# Side-chain substitutions in a minibinder against bacterial dihydrofolate reductase

The site on bacterial dihydrofolate reductase posed a mixed chemical problem: a cleft lined with leucine and phenylalanine side chains also held polar groups and was bordered by charges of both signs. A binder had to cover the nonpolar surface while accommodating the polar groups it displaced water from. All structures and binding changes described here were computed, and none was measured experimentally.

Target sequence: MITFYLARASNGVIGRDGQLPWRLPADLKRFKALTMGKPMVMGRKTFESFPSPLPGRRHIVLTRGHWHADGAEVAHSIDEALAMAGDDVAVIGGAQIYAQLLPHADRIELTEVHDEPEGDAFVPAFDGWHEIAREDHPGEKQRPPYSFVTLTRR

Starting binder sequence: DKEDEALELLIDLYRLMRYMAREGADDEDMREEIYEFARRHHLDEDTADRFYRVIRRYIKVRRDSGDDYEFDDDEVYYFLIFMFNVLFDYLDDQ

Structure prediction before any mutation:
């Protein structure tokens, strides 16, 4: 099973300290619950965004270059990354990794944030994917409405 | 609620980290700032030390790689994933 874990922040404004469009404790907690005990496939930039490796989870970093870091298992091809990961794999991004691995994905666990940013912050359409579960959460004073959506390929 | 308060605290800690990185804070400055942050939020010294160790390591790694500390949205998101996945348990155990 190859599962994507993807959150789409509807407001990606970097220059606004403390105004994060993904200020959702439920999403951060869900990420932990859904990835714990699974190998995670990610890009180098994503791995380097963690101050240190996340506990209880293997970090398989897909990169083409000669790169290494403590706590990372390096793969230089999609086939190598999937062979290293085994049967139950979390793909956690970033965008380039999602694009490369989408043809191999079986399931998407998507967090949709229903905020209205300027531009293209909407969840992209996943052509050929079918929603099999949805959990809607209403907005509050400090938080936009959001949904956890499970997509499968048929 | 408790998770909301924890997230706001961690966002404030992230903002402090960015400030210290941009100002070129040394280890002593970082320690002083993190301990003052913890005191303002009524956290004990053990929690302050854990925050300091994480933040110091992150700043040093990024400084050594020559990054200009211009974090994009993805970097901020994954950093918050780390903070919530690792440091929230320390807050909850209090």
């Amino acid at each position: 099973m190859i599962t994507f874990y993807l959150a789409r922040a509807s407001n990606g404004v970097i220059g606004r300290d403390g105004q994060l469009p993904w200020r959702l404790p439920a999403d951060l907690k869900r990420f932990k619950a859904l990835t714990m005990g699974k190998p995670m496939v990610m890009g180098r930039k994503t791995f380097e965004s963690f101050p240190s490796p996340l506990p209880g989870r293997r970090h398989i970093v897909l990169t083409r270059g000669h790169w290494h870091a403590d706590g990372a298992e390096v793969a230089h091809s999609i086939d190598e990354a999937l062979a290293m990961a085994g049967d139950d794999v979390a793909v956690i991004g970033g965008a380039q990794i999602y694009a490369q691995l989408l043809p191999h994905a079986d399931r998407i666990e998507l967090t949709e944030v229903h905020d209205e940013p300027e531009g293209d912050a909407f969840v992209p359409a996943f052509d050929g994917w079918h929603e099999i579960a949805r959990e809607d959460h209403p907005g509050e004073k400090q938080r936009p409405p959001y949904s956890f959506v499970t997509l499968t390929r048929r | 609620d408790k998770e909301d308060e924890a997230l706001e605290l961690l966002i404030d800690l992230y903002r402090l980290m960015r400030y210290m990185a941009r100002e070129g804070a040394d280890d002593e400055d970082m320690r002083e700032e993190i301990y003052e942050f913890a005191r303002r939020h009524h956290l004990d010294e053990d929690t302050a030390d854990r925050f300091y160790r994480v933040i110091r390591r992150y700043i040093k790694v990024r400084r050594d790689s020559g990054d200009d500390y211009e974090f994009d949205d993805d970097e901020v998101y994954y950093f918050l994933i780390f903070m919530f996945n690792v440091l929230f348990d320390y807050l909850d155990d209090q």

The 94-residue binder placed its fourth helix in the cleft and its first helix along the rim. Each variant was made from, and compared with, the best design at that point, called the working design.

## E3K

Binder Glu3, in helix 1, lay against target Lys29 and formed a salt bridge with it. Changing it to lysine was predicted to weaken binding greatly, and the variant was dropped. No reliable pose emerged. The likely cause was repulsion from a positive charge placed beside the target's lysine.

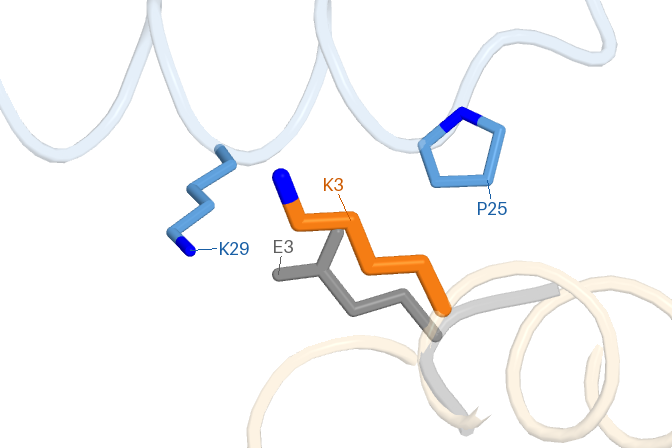
E3K, overlaid on the earlier design's pose, is shown near target Pro25 and Lys29, with the old side chain gray, the new one orange and target residues blue. In every panel, a dashed line is a polar contact in that particular model; the text goes by what most predictions agree on, which may be fewer bonds.

## L80Y + V86A

Both mutations lay in helix 4, where binder Leu80 touched target Leu20 and binder Val86 touched target Pro55. Computed binding went down, and the starting design was retained. The complex could not be placed with confidence. Tyrosine may have crowded Leu20, or alanine may have left Pro55 uncovered, but the two effects were not separated.

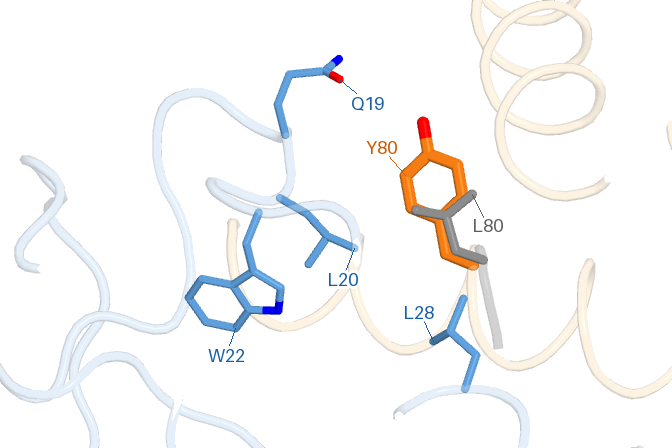
L80Y is shown with target Gln19, Leu20, Trp22 and Leu28.

## E8K + I81F

Binder Glu8 in helix 1 formed a salt bridge with target Arg23, while binder Ile81 in helix 4 rested on target Phe31. The pair sent computed binding sharply down and was discarded. With no dependable pose, the cause remained open: lysine could have repelled Arg23, and a rigid phenyl ring could have overfilled the space beside Phe31.

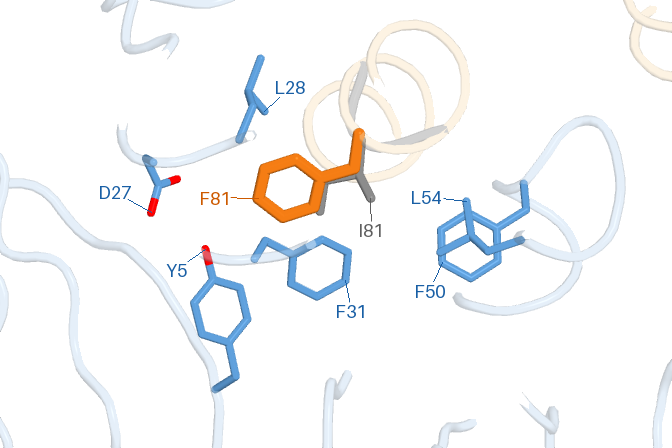
I81F is shown among target Leu28, Phe31, Phe50 and Leu54.

## Y78I

Binder Tyr78 extended from helix 4 to target Thr46 and Phe50 and hydrogen-bonded to the backbone of target Ile92. Isoleucine here was predicted to weaken binding severely, so tyrosine stayed. The variant's position on the target was uncertain. A shorter side chain without a hydroxyl probably could neither fill the pocket nor reach the backbone partner.

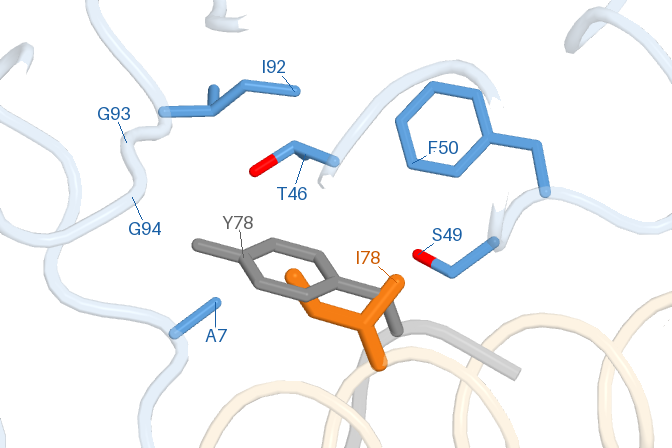
Y78I is shown near target Thr46, Phe50 and Ile92.

## Y78L

Leucine, which branches farther from the backbone than isoleucine, replaced the same binder tyrosine that contacted target Thr46, Phe50 and Ile92. Computed binding again went far down, and the mutation was rejected. This variant also lacked a credible pose. Together, the two substitutions suggested that hydrophobicity alone could not replace the reach, ring and hydroxyl of tyrosine.

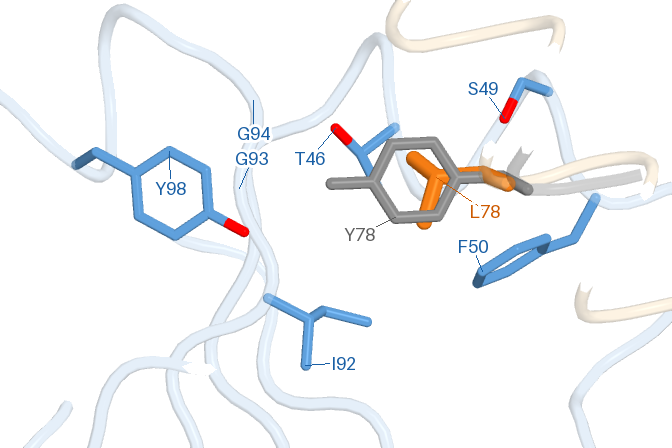
L78 from the Y78L mutation is shown with target Thr46, Ser49, Phe50 and Ile92.

## D73S

Binder Asp73, in the loop before helix 4, only grazed target Ile14. With serine in its place, computed binding went up substantially, and this variant became the working design.

Ser73 settled against target Gly15 and Arg16 and hydrogen-bonded to target Asp120. Elsewhere, binder Asp72 gained packing against target Lys45 and binder Leu80 against target Leu28, while binder Phe84 left target Lys29. A small, neutral hydrogen-bond donor probably suited this confined spot, where aspartate would have brought a negative charge toward Asp120.

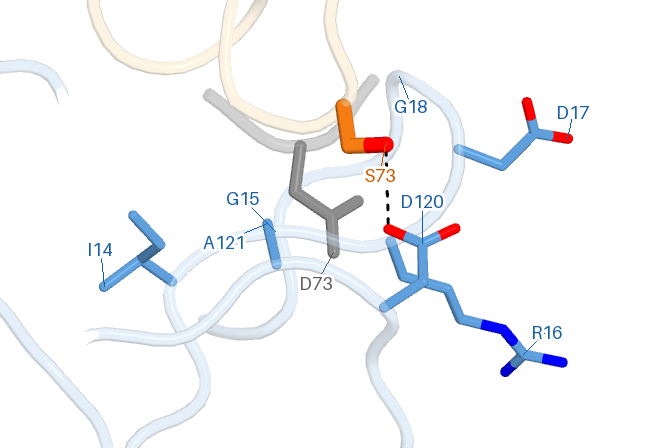
D73S is shown beside target Ile14, Gly15, Arg16 and Asp120.

## S73F + I81F

Phenylalanine replaced binder Ser73, which contacted target Gly15, Arg16 and Asp120, and binder Ile81, which now touched target Phe31 and Phe50. The combination was predicted to weaken binding markedly and was not kept. No trustworthy pose was obtained. A ring at 73 could not supply serine's side-chain hydrogen bond and may have been too large, although I81F, present in an earlier unfavorable pair, could also have been responsible.

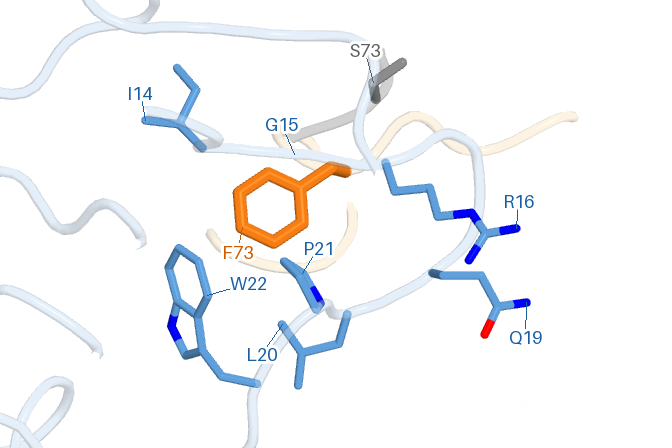
S73F is shown near target Ile14, Gly15, Arg16 and Leu20.

## R18N + V76T

Binder Arg18 in helix 1 lay against target Gly18, and binder Val76 in helix 4 covered target Gln19 and Leu20. Computed binding went down steeply, leaving the working design unchanged.

Asn18 made no persistent contact, and Thr76 exchanged valine's packing for a hydrogen bond to the backbone of target Gly18. Binder Ser73 shifted against that glycine and lost its bond to target Asp120. The new polar contact apparently did not repay these losses, though neither mutation was tested alone.

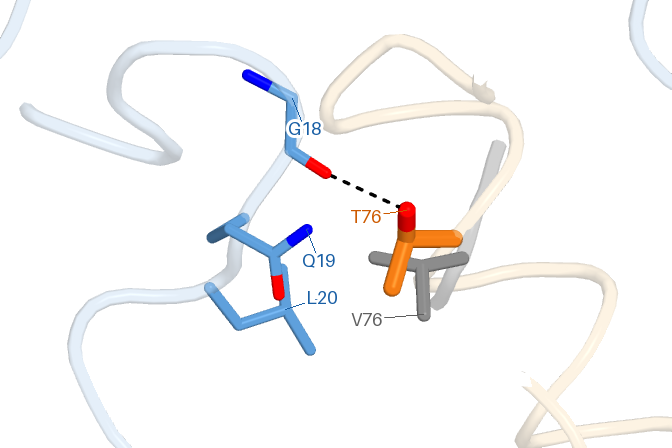
V76T is shown with target Gly18, Gln19 and Leu20.

## E3M

In the working design, binder Glu3 touched target Pro25 and Lys29 and formed a salt bridge with the lysine. Methionine left computed binding essentially unchanged and was not adopted. It maintained packing on both residues without the salt bridge. The ion pair therefore seemed dispensable, and the earlier E3K result more likely reflected the added positive charge than the missing negative one.

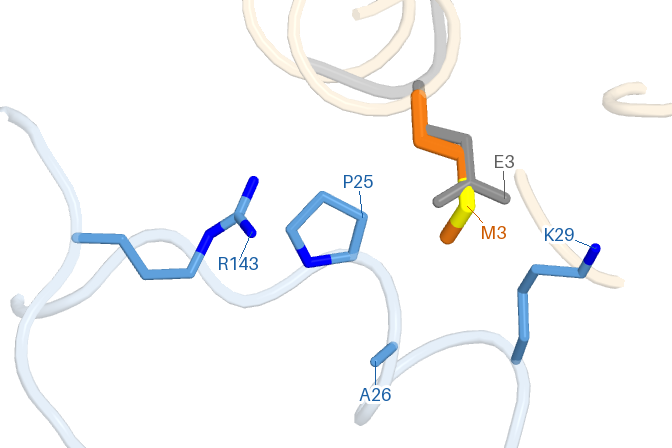
E3M is shown near target Pro25, Lys29 and Arg143.

## H42G + N85E

Binder His42 sat in a loop with no lasting target contact. Binder Asn85, in helix 4, leaned on target Lys32 and hydrogen-bonded to target Arg57. The two mutations were predicted to strengthen binding, and both joined D73S in the working design.

Glu85 kept the Lys32 contact and formed a salt bridge with Arg57, while Gly42 stayed clear of the target. Binder Ile81 also reached target Leu54 and binder Phe84 regained target Lys29, though binder Leu80 lost target Leu28. A carboxylate between two basic residues offered a plausible explanation, but a contribution from glycine could not be excluded.

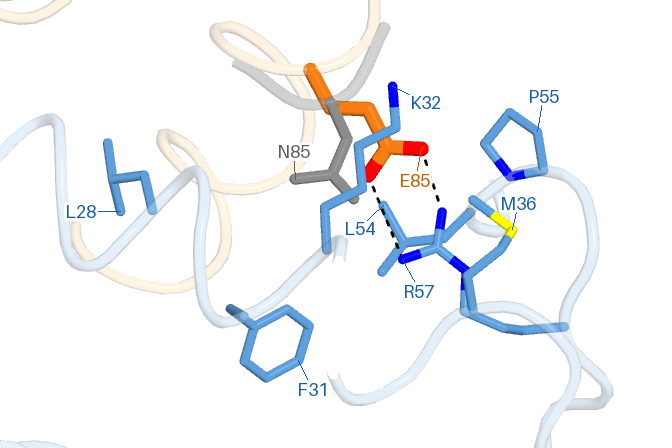
N85E is shown with target Phe31, Lys32, Pro55 and Arg57.

## E8D + Y78N

Binder Glu8 paired with target Arg23. Binder Tyr78 contacted target Thr46, Ser49 and Phe50 and bonded to the backbone of target Ile92. Shortening both side chains made computed binding go down, and the variant was set aside.

Asp8 preserved the salt bridge. Asn78 touched Ser49 and Phe50 and hydrogen-bonded to Ser49, but no longer reached Thr46 or Ile92. That loss of depth was the likelier cause, consistent with the other Tyr78 substitutions, although E8D was not isolated.

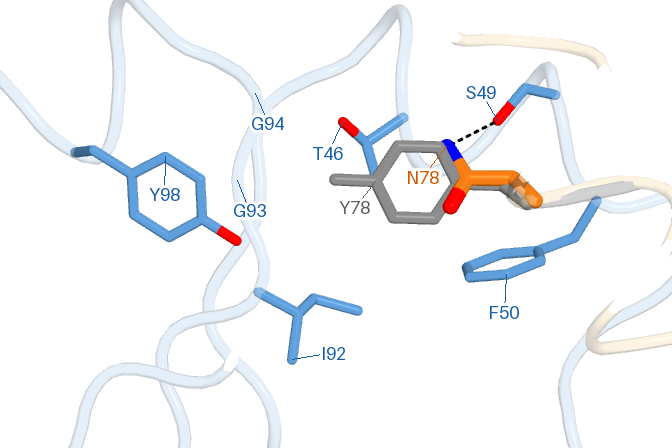
Y78N is shown near target Thr46, Ser49, Phe50 and Ile92.

## L7Y + S65R

Binder Leu7 in helix 1 rested on target Arg23 and Pro25, whereas binder Ser65 in helix 3 had only marginal contact with target Arg44 and Glu48. This variant was predicted to weaken binding and was not carried forward.

Tyr7 added contact with target Leu28, and Arg65 formed a salt bridge with Glu48, but binder Ile11 lost its packing on Arg23. The larger ring may have shifted helix 1, although the mostly added contacts did not readily explain the decline.

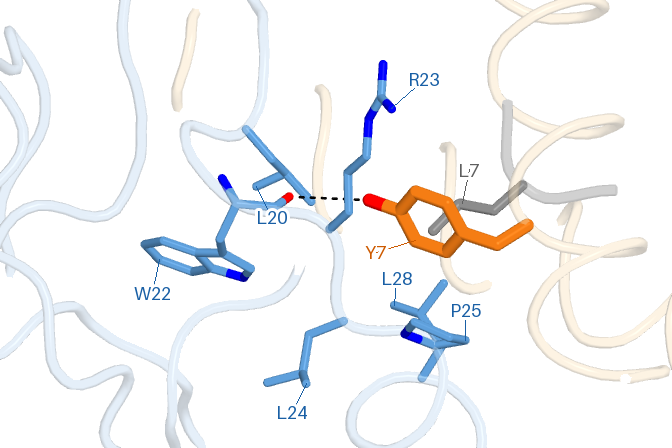
L7Y is shown with target Arg23, Leu24, Pro25 and Leu28.

## I11V + D74E

Binder Ile11 in helix 1 touched target Arg23, and binder Asp74, in the loop before helix 4, brushed target Ile14, Gly15 and Gly94. Computed binding held about level, so the working design stood.

Val11 still met Arg23, while the longer Glu74 lay against Ile14 and hydrogen-bonded to the backbone of target Ala95. Both conservative changes seemed tolerated, although opposing effects could have cancelled.

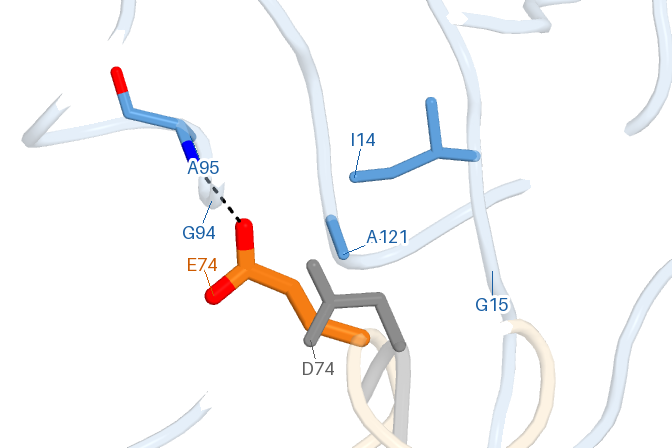
D74E is shown near target Ile14, Gly15, Gly94 and Ala95.

## V54S + S73L

Binder Val54 in helix 3 touched target Pro51. Binder Ser73 lay on target Gly15 and Arg16, with a backbone-to-backbone hydrogen bond to Arg16 and a further bond to target Asp120. Computed binding went a long way down, and neither mutation was kept.

Ser54 still touched Pro51. Leu73 contacted target Ile14, Gly15 and Leu20 but lost both hydrogen bonds, and binder Tyr58, Leu80 and Val86 each lost packing. Bulk at 73 may have displaced the binder, though the more polar Ser54 could have contributed.

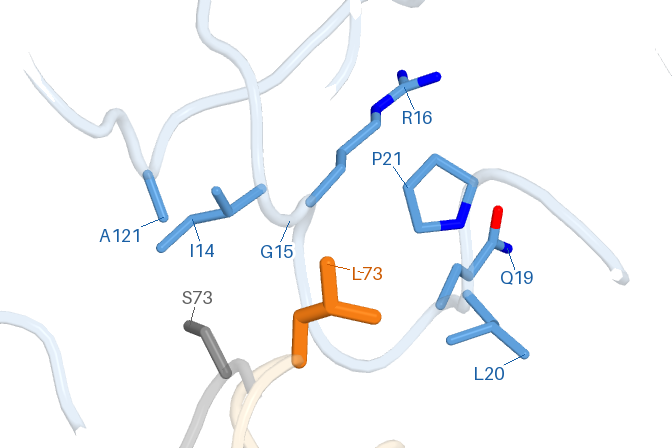
S73L is shown among target Ile14, Gly15, Arg16 and Leu20.

## E75T + Y77H

In helix 4, binder Glu75 touched target Ser49, while binder Tyr77 contacted target Leu20 and Leu28 and hydrogen-bonded to target Asp27. The pair had little predicted effect on binding and was not taken up.

Thr75 stayed on Ser49. His77 retained Leu20 and the Asp27 bond but lost Leu28, which binder Leu7 now touched. A smaller polar ring apparently sufficed, perhaps because it still satisfied the aspartate.

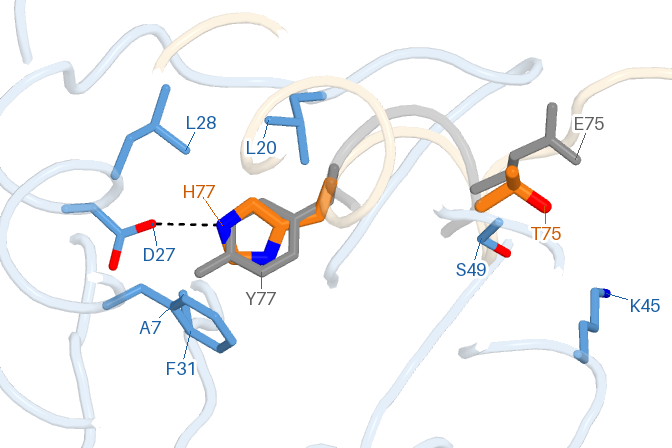
Y77H and E75T are shown with target Leu20, Asp27, Leu28 and Ser49.

## L7Y

Tyrosine alone replaced binder Leu7, which lay on target Arg23 and Pro25. The mutation was predicted to weaken binding greatly and was rejected.

Tyr7 kept those contacts, added target Leu24 and Leu28, and hydrogen-bonded to the backbone of target Trp22. Binder Ile11 again lost Arg23, suggesting that the ring disturbed helix 1, although the contacts hardly accounted for so large a drop. The milder decline with L7Y + S65R hinted that Arg65 had partly compensated.

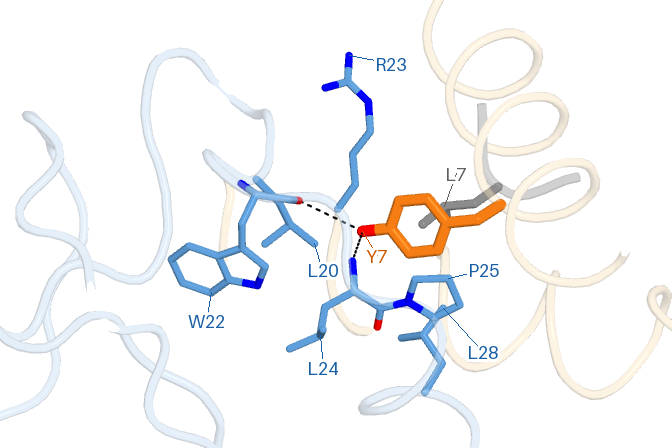
L7Y is shown near target Trp22, Arg23, Pro25 and Leu28.

## The final design and the target's preferences

The best design overall carried H42G + D73S + N85E. Its computed binding was far above that of the starting design, and its interface was predicted with confidence.

Final binder sequence: DKEDEALELLIDLYRLMRYMAREGADDEDMREEIYEFARRHGLDEDTADRFYRVIRRYIKVRRDSGDDYEFDSDEVYYFLIFMFEVLFDYLDDQ

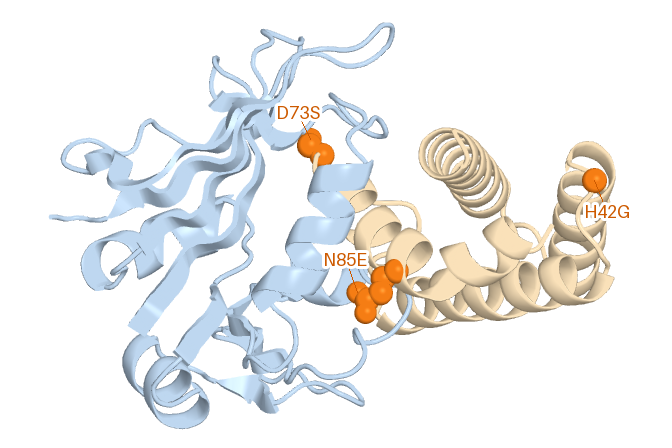
The final complex is shown with the target pale blue, the binder pale orange and the positions changed by H42G, D73S and N85E as orange spheres.

The predictions favored an interface carried by helix 4 and its preceding loop. The clearest preferences were tyrosine at binder position 78, reaching the backbone of target Ile92, and a small, neutral donor at 73, facing target Asp120. With less certainty, because the evidence came from paired mutations, they favored an acid at 85 beside target Arg57, a hydrogen-bonding ring at 77 for target Asp27, and the original aliphatic side chains at 76, 80, 81 and 86.

On the rim, the predictions favored leucine over tyrosine at binder position 7 and accepted glutamate or methionine at 3. They argued against positive charge opposite target Lys29 and possibly Arg23, against shortening the side chain at 78, and tentatively against bulk at 73 or 81. Additional contacts alone did not reliably raise computed binding.